Substitutions in a nanobody against acyl-CoA thioester hydrolase YbgC

The target is acyl-CoA thioester hydrolase YbgC: MSKMLFRWPIRVYYEDTDASGVVYHARYLFFYERARTEMLREKGYNQQYMLDKQVGFVVSRMTIDYRKPAKLDDQLVVESEIMSIRGASLTFIQRIVDCKGLVISNAECLVVCVNSSQMKPIALPKSIVAEFK

The starting nanobody, numbered sequentially along its chain, is: QVQLVETGGGLVQPGGSLRLSCTASGFTFKDYTTTWYRQAPGKQRELVAVIFAGDGRTNYTDSVRGRFTISRDNTKNMVYLQMNSLKPEDTAVYYCNVGVRESWGQGTQVTVSS

Here is the predicted structure of the unmutated complex.
């Protein structure tokens, strides 16, 4: 099982920016979430499959540092790795970088696997544990 | 161009300690999130520890938490991995990287055996 860095490209669009032309801080949450979604999709856990199995992933905690502003039309990369896997949870380490790898933002994200109908924690599917250990 | 050099590996008995160093040219570690990886023979490269750009927050995989410490010296522009209480399963080639997957150094061999 590889724990190699997952990279997902993002372009900053007008809708992401505030009146000053820089990315509004809340939009970084969406960039990070898209990357986690695509990382799981690459391993076969697309949104339809998870709906059919009533498996969801919810963010329990997220810490974000904003180091440099991103601007309209920037081409960025969200880099994601799983640092730890425990029972029902995954800890992601993530960062947003420019084309040279210079860090724009850092994040740590604790995600809990839940039964989506009851919103109660459940053990991570064994197939996810196998793919990321 | 980013160039990374890992040093400090060697042969050590179980329970021993080593300190690995990562040096770089062409950038300042403070501006990059640095990750240590390791690769045992016949296995895929795996994440060990991370130190984030800027404030230097750290995180670790469960297998090394409490035994390994990643740190950064901004004055010397170096990143370290202090490895204590070493176990045979820590035997691997260790690499540091700043997110550029194509720019891996040669790594440094750590061998833990009695």
């Amino acid at each position: 099982m590889s724990k190699m860095l997952f990279r997902w490209p993002i372009r900053v669009y007008y809708e992401d920016t505030d009146a000053s032309g820089v990315v509004y801080h809340a939009r970084y949450l969406f960039f990070y979430e898209r990357a986690r979604t695509e990382m799981l999709r690459e391993k076969g856990y697309n949104q339809q499959y998870m709906l059919d199995k009533q498996v969801g992933f919810v963010v329990s905690r997220m810490t974000i540092d904003y180091r440099k502003p991103a601007k309209l039309d920037d081409q960025l990369v969200v880099e994601s790795e799983i640092m730890s896997i425990r029972g029902a949870s995954l800890t992601f380490i993530q960062r947003i970088v420019d084309c040279k790898g210079l860090v724009i933002s850092n994040a740590e994200c604790l995600v809990v696997c839940v039964n989506s109908s009851q919103m109660k924690p459940i053990a991570l599917p064994k197939s996810i544990v196998a793919e990321f250990k | 161009q980013v160039q990374l050099v890992e040093t400090g590996g060697g042969l050590v008995q179980p329970g021993g300690s080593l300190r690995l160093s990562c040096t770089a040219s062409g950038f300042t570690f403070k501006d990059y999130t640095t990750t240590w990886y390791r690769q045992a023979p016949g296995k895929q490269r795996e994440l060990v520890a991370v130190i984030f750009a800027g404030d230097g927050r750290t995180n670790y995989t469960d297998s090394v938490r409490g035994r390994f410490t990643i740190s950064r010296d901004n004055t010397k522009n170096m990143v370290y991995l202090q490895m204590n209480s070493l176990k045979p399963e820590d035997t691997a080639v260790y690499y540091c990287n700043v997110g550029v997957r194509e720019s891996w150094g040669q790594g440094t061999q750590v061998t833990v055996s009695s």

All structures, and all verdicts on whether binding rises, falls or holds, are computed rather than measured.

1. Problem: With the starting nanobody as the template, what follows from T to F at position 33 and N to I at position 59? Solution: Predicted binding is far weaker. In the template, T33 in CDR1 rests against target R95 and hydrogen-bonds to target N106, while N59 in CDR2 lies against target M83 and hydrogen-bonds to target E108. Neither new side chain can form such bonds, a possible cause, but the mutant cannot be placed reliably and neither substitution can be singled out.

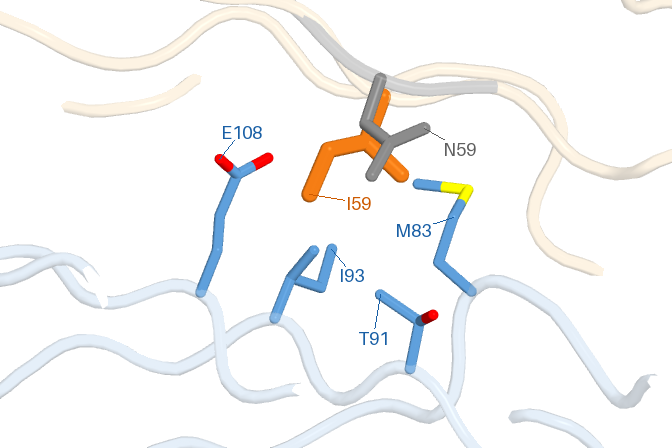
N to I at position 59 near target M83, I93 and E108, with the old side chain gray, the new one orange and target residues blue. Only one of the repeated predictions is pictured each time, with dashes for its possible hydrogen bonds; only those that persist from model to model count as bonds in the text.

2. Problem: What does G to M at position 99 do? Solution: The calculation disfavors it. The backbone of G99 in CDR3 hydrogen-bonds to target R7, and the mutant yields no dependable complex for comparison. Methionine may be too bulky here, or may restrict a loop shape that a small residue allows.

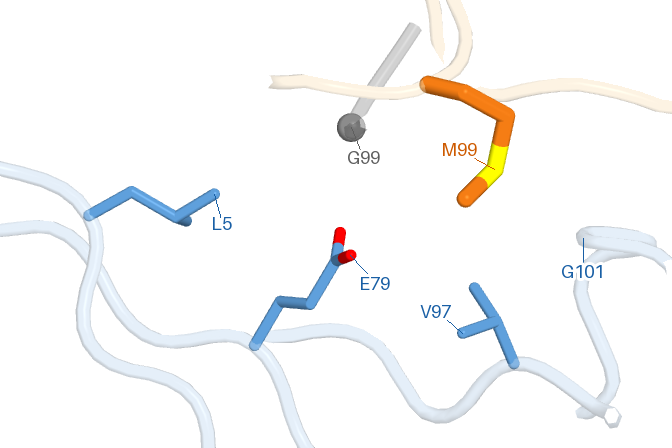
G to M at position 99, with target L5, E79, V97 and G101.

3. Problem: How does T to S at position 33 fare with R to K at position 101? Solution: The mutant has weaker predicted binding. Serine keeps a hydroxyl but lacks the methyl group that may help T33 sit against target R95. Binder R101 in CDR3 only grazes target L5 and R7. With the mutant's placement uncertain, either substitution could be responsible.

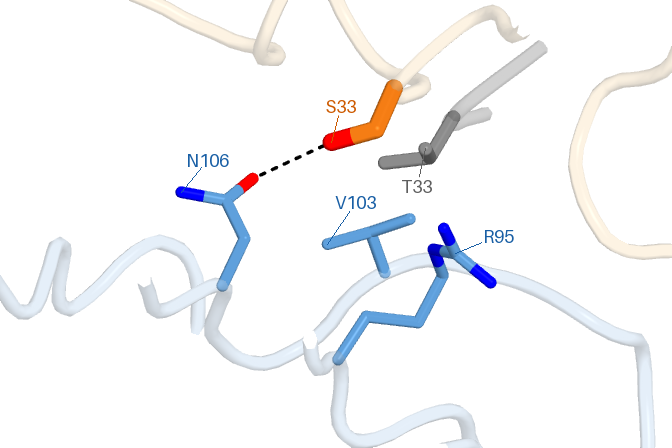
T to S at position 33, with target R95, V103 and N106.

4. Problem: What if T to S at position 33 accompanies F to M at position 52? Solution: This pair is strongly disfavored by the calculation. F52 in CDR2 lies across target I93, N106 and E108, so both substitutions alter the binder's hold around target N106. Losing a flat ring and a methyl group could loosen that patch, though there is no trustworthy model of the mutant complex to show it.

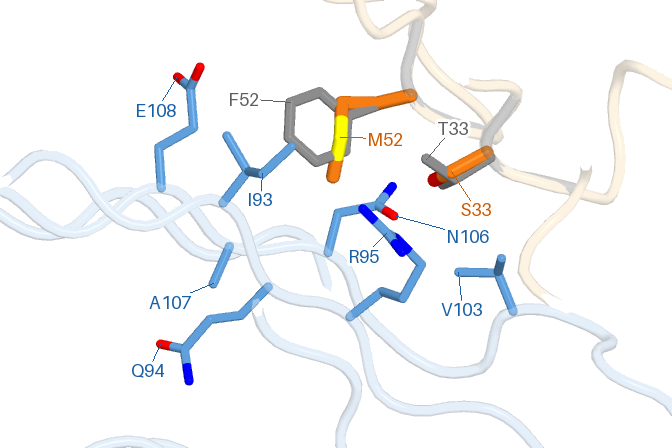
T to S at position 33 and F to M at position 52, with target I93, R95, N106 and E108.

5. Problem: What is the effect of Y to D at position 32? Solution: Predicted binding weakens. Y32 in CDR1 leans on the target loop at G101 and L102. Aspartate is short and charged, and probably cannot replace that broad aromatic surface. The mutant has no reliable placement, and the starting nanobody remains the template.

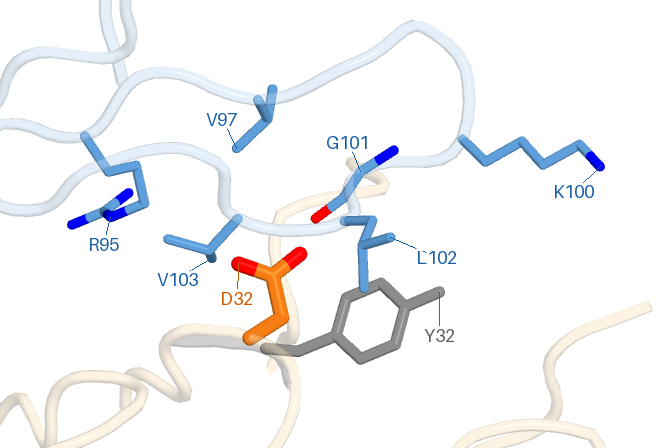
Y to D at position 32, with target K100, G101, L102 and V103.

6. Problem: What comes of T to L at position 33 with A to G at position 53? Solution: Predicted binding is about the same, so the template stays. L33 rests on target N106, without threonine's hydrogen bond or its contact with target R95. In CDR2, G53 gives up alanine's packing against target R67 and V103 and its backbone bond to N106. New contacts may compensate: binder D31 forms a backbone hydrogen bond to target R67, Y32 meets target V103, and F52 reaches target A107.

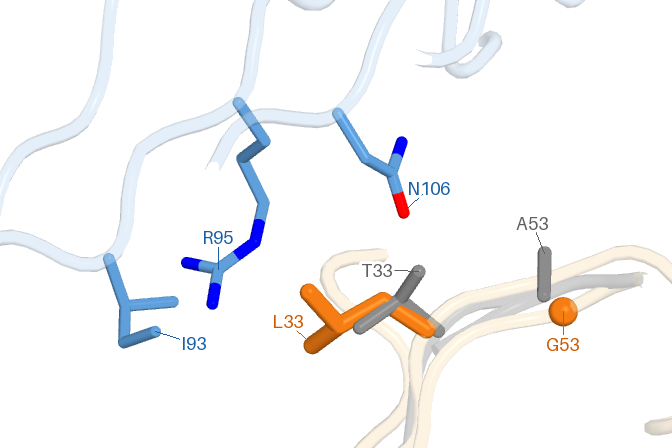
T to L at position 33 and A to G at position 53, with target I93, R95 and N106.

7. Problem: How does the calculation treat N to F at position 59? Solution: It strongly disfavors the mutant. Phenylalanine cannot reproduce the hydrogen bond from N59 to target E108, and its ring may crowd target M83. No convincing complex emerges, so a preference for a compact polar residue here is an inference.

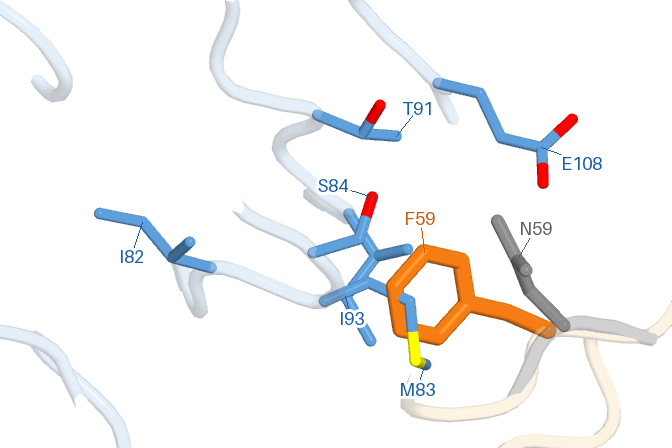
N to F at position 59, with target M83, T91, I93 and E108.

8. Problem: What happens with R to A at position 57? Solution: Binding is predicted to be much weaker. R57 in CDR2 forms salt bridges with target D65 and E108, which alanine cannot do. Although the mutant's position on the target is unresolved, the result suggests that this acidic patch wants a polar partner long enough to reach it.

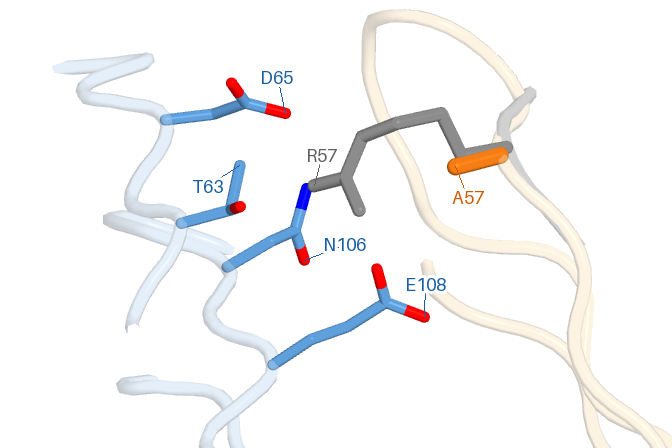
R to A at position 57, with target D65, N106 and E108.

9. Problem: Where does D to E at position 31 lead? Solution: The calculation shows no clear preference, and the template is kept. D31 in CDR1 forms a salt bridge with target R67, touches target L102 and bonds backbone to backbone with target V103. The longer glutamate pairs with both R67 and K68 on the target but loses the other contacts, apparently an even trade.

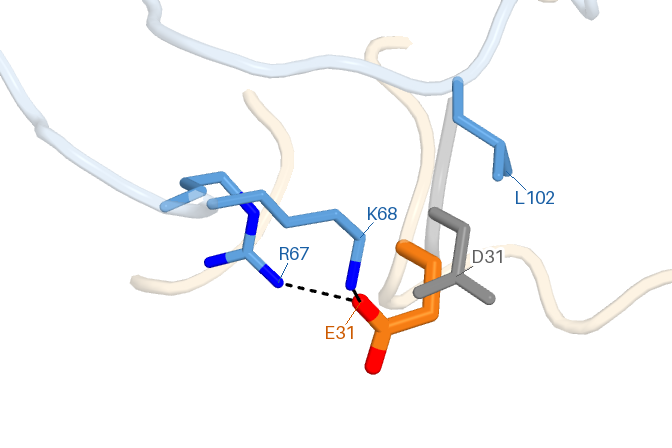
D to E at position 31, with target R67, K68 and L102.

10. Problem: What results from T to L at position 35 with V to A at position 100? Solution: The pair is favored by the calculation, and this mutant becomes the template. T35 in CDR1 lightly brushes target E81 and R95, and leucine extends that reach to target I93. In CDR3, A100 just meets target G101, where valine had no lasting contact. Binder D31 also gains a backbone hydrogen bond to target R67, and T33 settles against target N106. The fit may be closer overall, but neither substitution can take the credit alone.

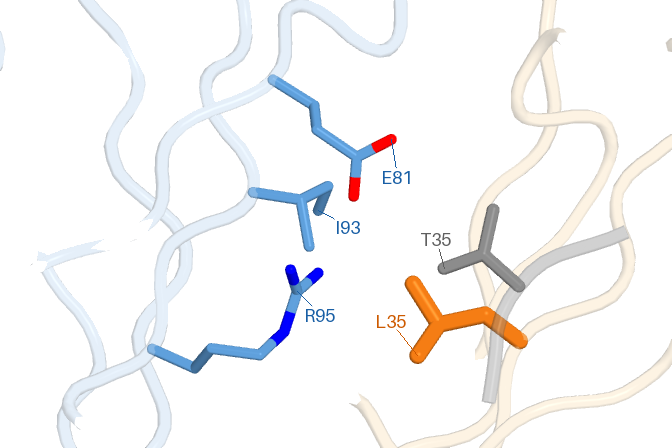
T to L at position 35, with target E81, I93 and R95.

11. Problem: What does A to G at position 53 do by itself? Solution: Predicted binding is essentially unchanged, and alanine stays. In this template A53 only skims target D65 and R67, and glycine retains a faint contact with D65. Binder Y32 gains packing against target R67 while F52 loses it against target I93. The methyl group appears to contribute little on balance.

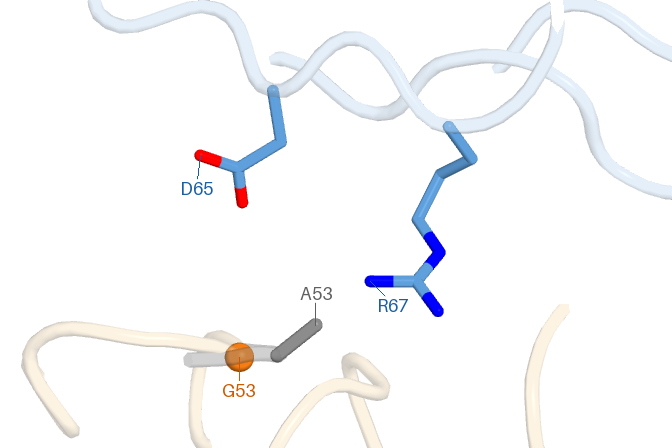
A to G at position 53, with target D65 and R67.

12. Problem: How does K to E at position 30 turn out? Solution: Predicted binding is stronger, and E30 joins the template. K30 in CDR1 has no persistent partner, whereas glutamate makes a glancing contact with target R67. The binder shifts: D31 regains its contacts with target L102 and V103, Y32 meets target G101, and R101 is no longer close to the like-charged target R7. The D31 backbone bond to target R67 and the T33 packing on target N106 are lost. The charge reversal may suit the target's basic loop at R67 and K68, though the shift clouds the cause.

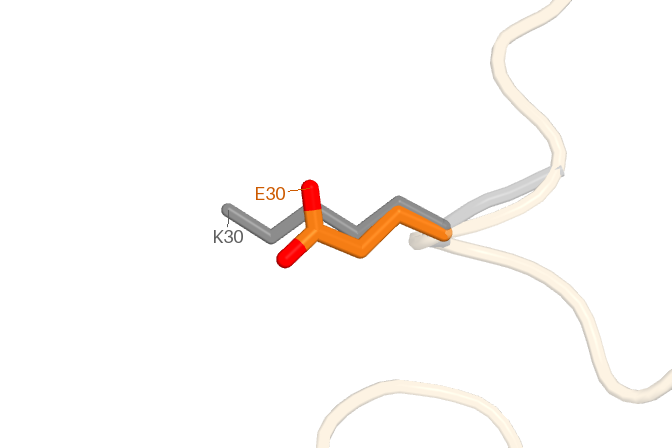
K to E at position 30, with no target residue near enough to draw.

13. Problem: What follows from D to G at position 55? Solution: The calculation favors this mutant, making it the new template. D55 in CDR2 holds a negative charge close to target D65. Glycine removes that charge and only brushes target R67, while binder A100 loses a contact with target R7. Relief of repulsion is a likelier explanation than added packing.

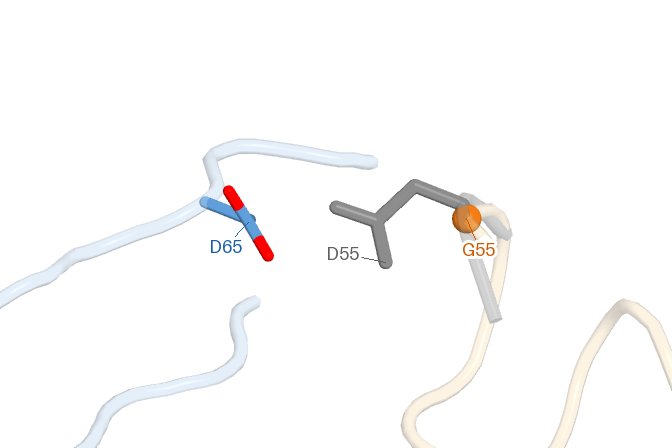
D to G at position 55, with target D65.

14. Problem: What is the outcome of R to L at position 101? Solution: Predicted binding holds about level, and the template keeps arginine. Neither side chain makes a sustained contact with the target from this CDR3 position, which probably explains why exchanging a charge for a hydrophobic group matters so little.

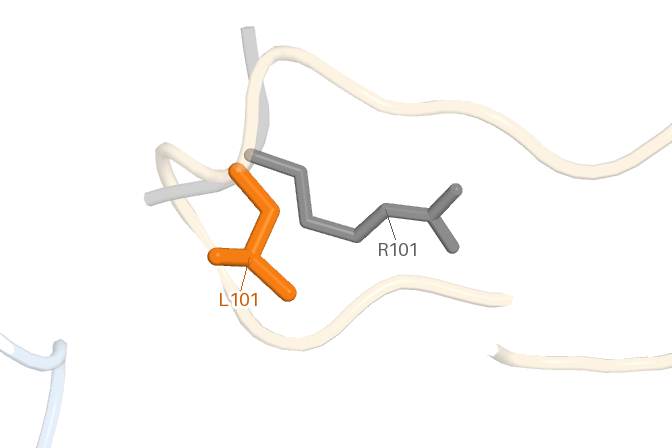
R to L at position 101, with no target residue near enough to draw.

15. Problem: How do D to G at position 31 and T to I at position 33 fare together? Solution: They are heavily disfavored by the calculation. G31 loses the packing on target L102 and the backbone bond to target V103, leaving a slight touch on R67. I33 rests against target N106 but lacks threonine's hydrogen bond and its contact with target R95. A new contact between binder T61 and target M83 does not make up the difference. Glycine's flexibility may loosen CDR1, but the two effects cannot be separated.

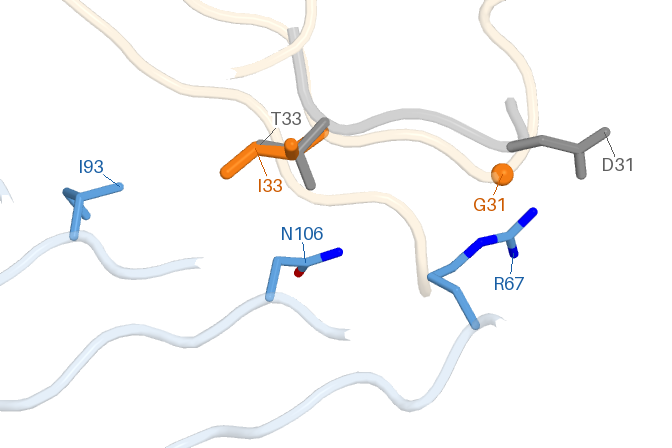
D to G at position 31 and T to I at position 33, with target R67, I93 and N106.

16. Problem: What does F to M at position 52 do alone? Solution: The mutant is predicted to bind more weakly, so F52 stays. Methionine keeps the contacts with target N106 and E108 and adds A107, but loses I93. The rigid ring probably covers these strands better than a flexible chain. The lost contact may not be the whole reason, since mutant 11 also loses it without a clear cost.

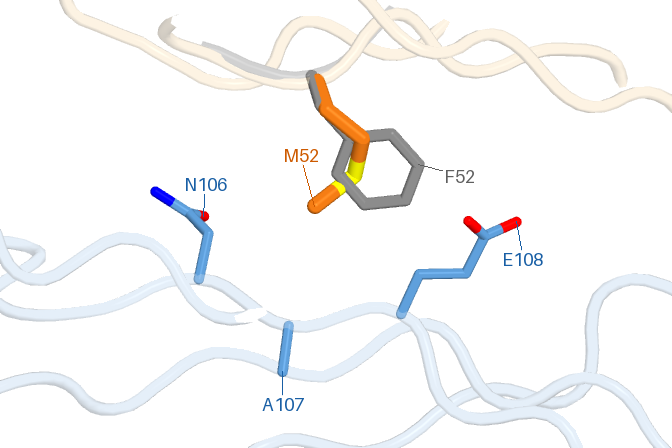
F to M at position 52, with target N106, A107 and E108.

17. Problem: What comes of R to H at position 57 with G to S at position 99? Solution: Predicted binding strengthens, and both substitutions enter the template. H57 replaces arginine's salt bridges with a hydrogen bond to target E108. S99 hydrogen-bonds to the backbone of target G101, where glycine only grazed target L5, E79 and R95. Binder L35 now presses on target R95, F52 reaches target A107, and the A100 backbone bonds to target E79. Better anchoring of CDR3 may contribute, but neither substitution is tested alone.

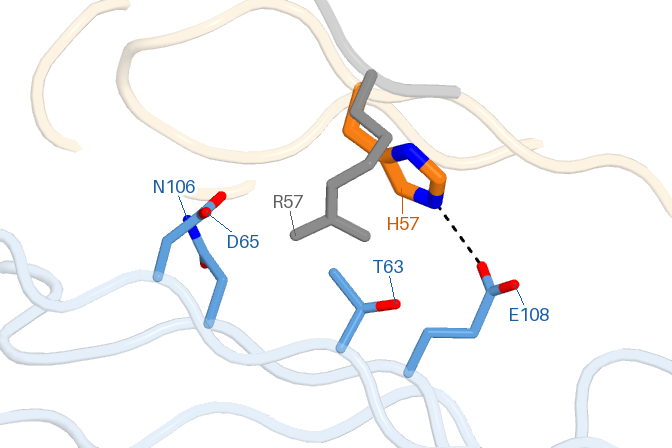
R to H at position 57, with target D65, N106 and E108.

Mutant 17 is the best design overall, with a confidently modelled interface and far stronger predicted binding than the start. It carries E30, L35, G55, H57, S99 and A100, and its sequence is: QVQLVETGGGLVQPGGSLRLSCTASGFTFEDYTTLWYRQAPGKQRELVAVIFAGGGHTNYTDSVRGRFTISRDNTKNMVYLQMNSLKPEDTAVYYCNVSARESWGQGTQVTVSS

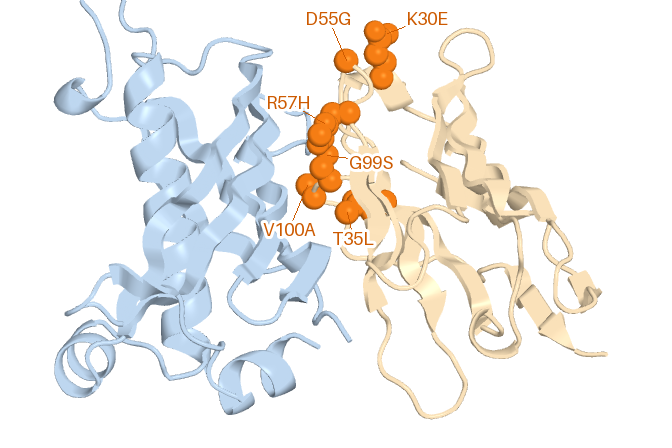
The whole final complex, with the target pale blue, the binder pale orange and side chains that differ from the start as orange spheres.

Against the target's strands, the predictions favor hydrophobic packing bordered by hydrogen bonds. They prefer an aromatic ring at binder position 52, over target I93, N106 and A107, and polar side chains at 57 and 59 that reach target E108. Binder T33 links target R95 and N106, although it is never substituted alone and leucine is tolerated alongside G53. Binder Y37, L47 and V50 cover the patch at target E81, M83 and I93, and binder D62 and E102 pair with target R86 and R7 respectively, but alternatives are untested.

Around the target's loops, the predictions favor acidic residues at binder positions 30 and 31 near target R67, and tyrosine at 32 against target G101 and L102. Small residues at binder positions 99 and 100 and leucine at 35 belong to favored pairs, while 53 and 101 each tolerate the substitution tried there alone. The calculations argue against a negative charge at binder position 55 beside target D65, and against aspartate at 32, methionine at 52 or 99, alanine at 57, phenylalanine at 59, and glycine at 31 combined with isoleucine at 33.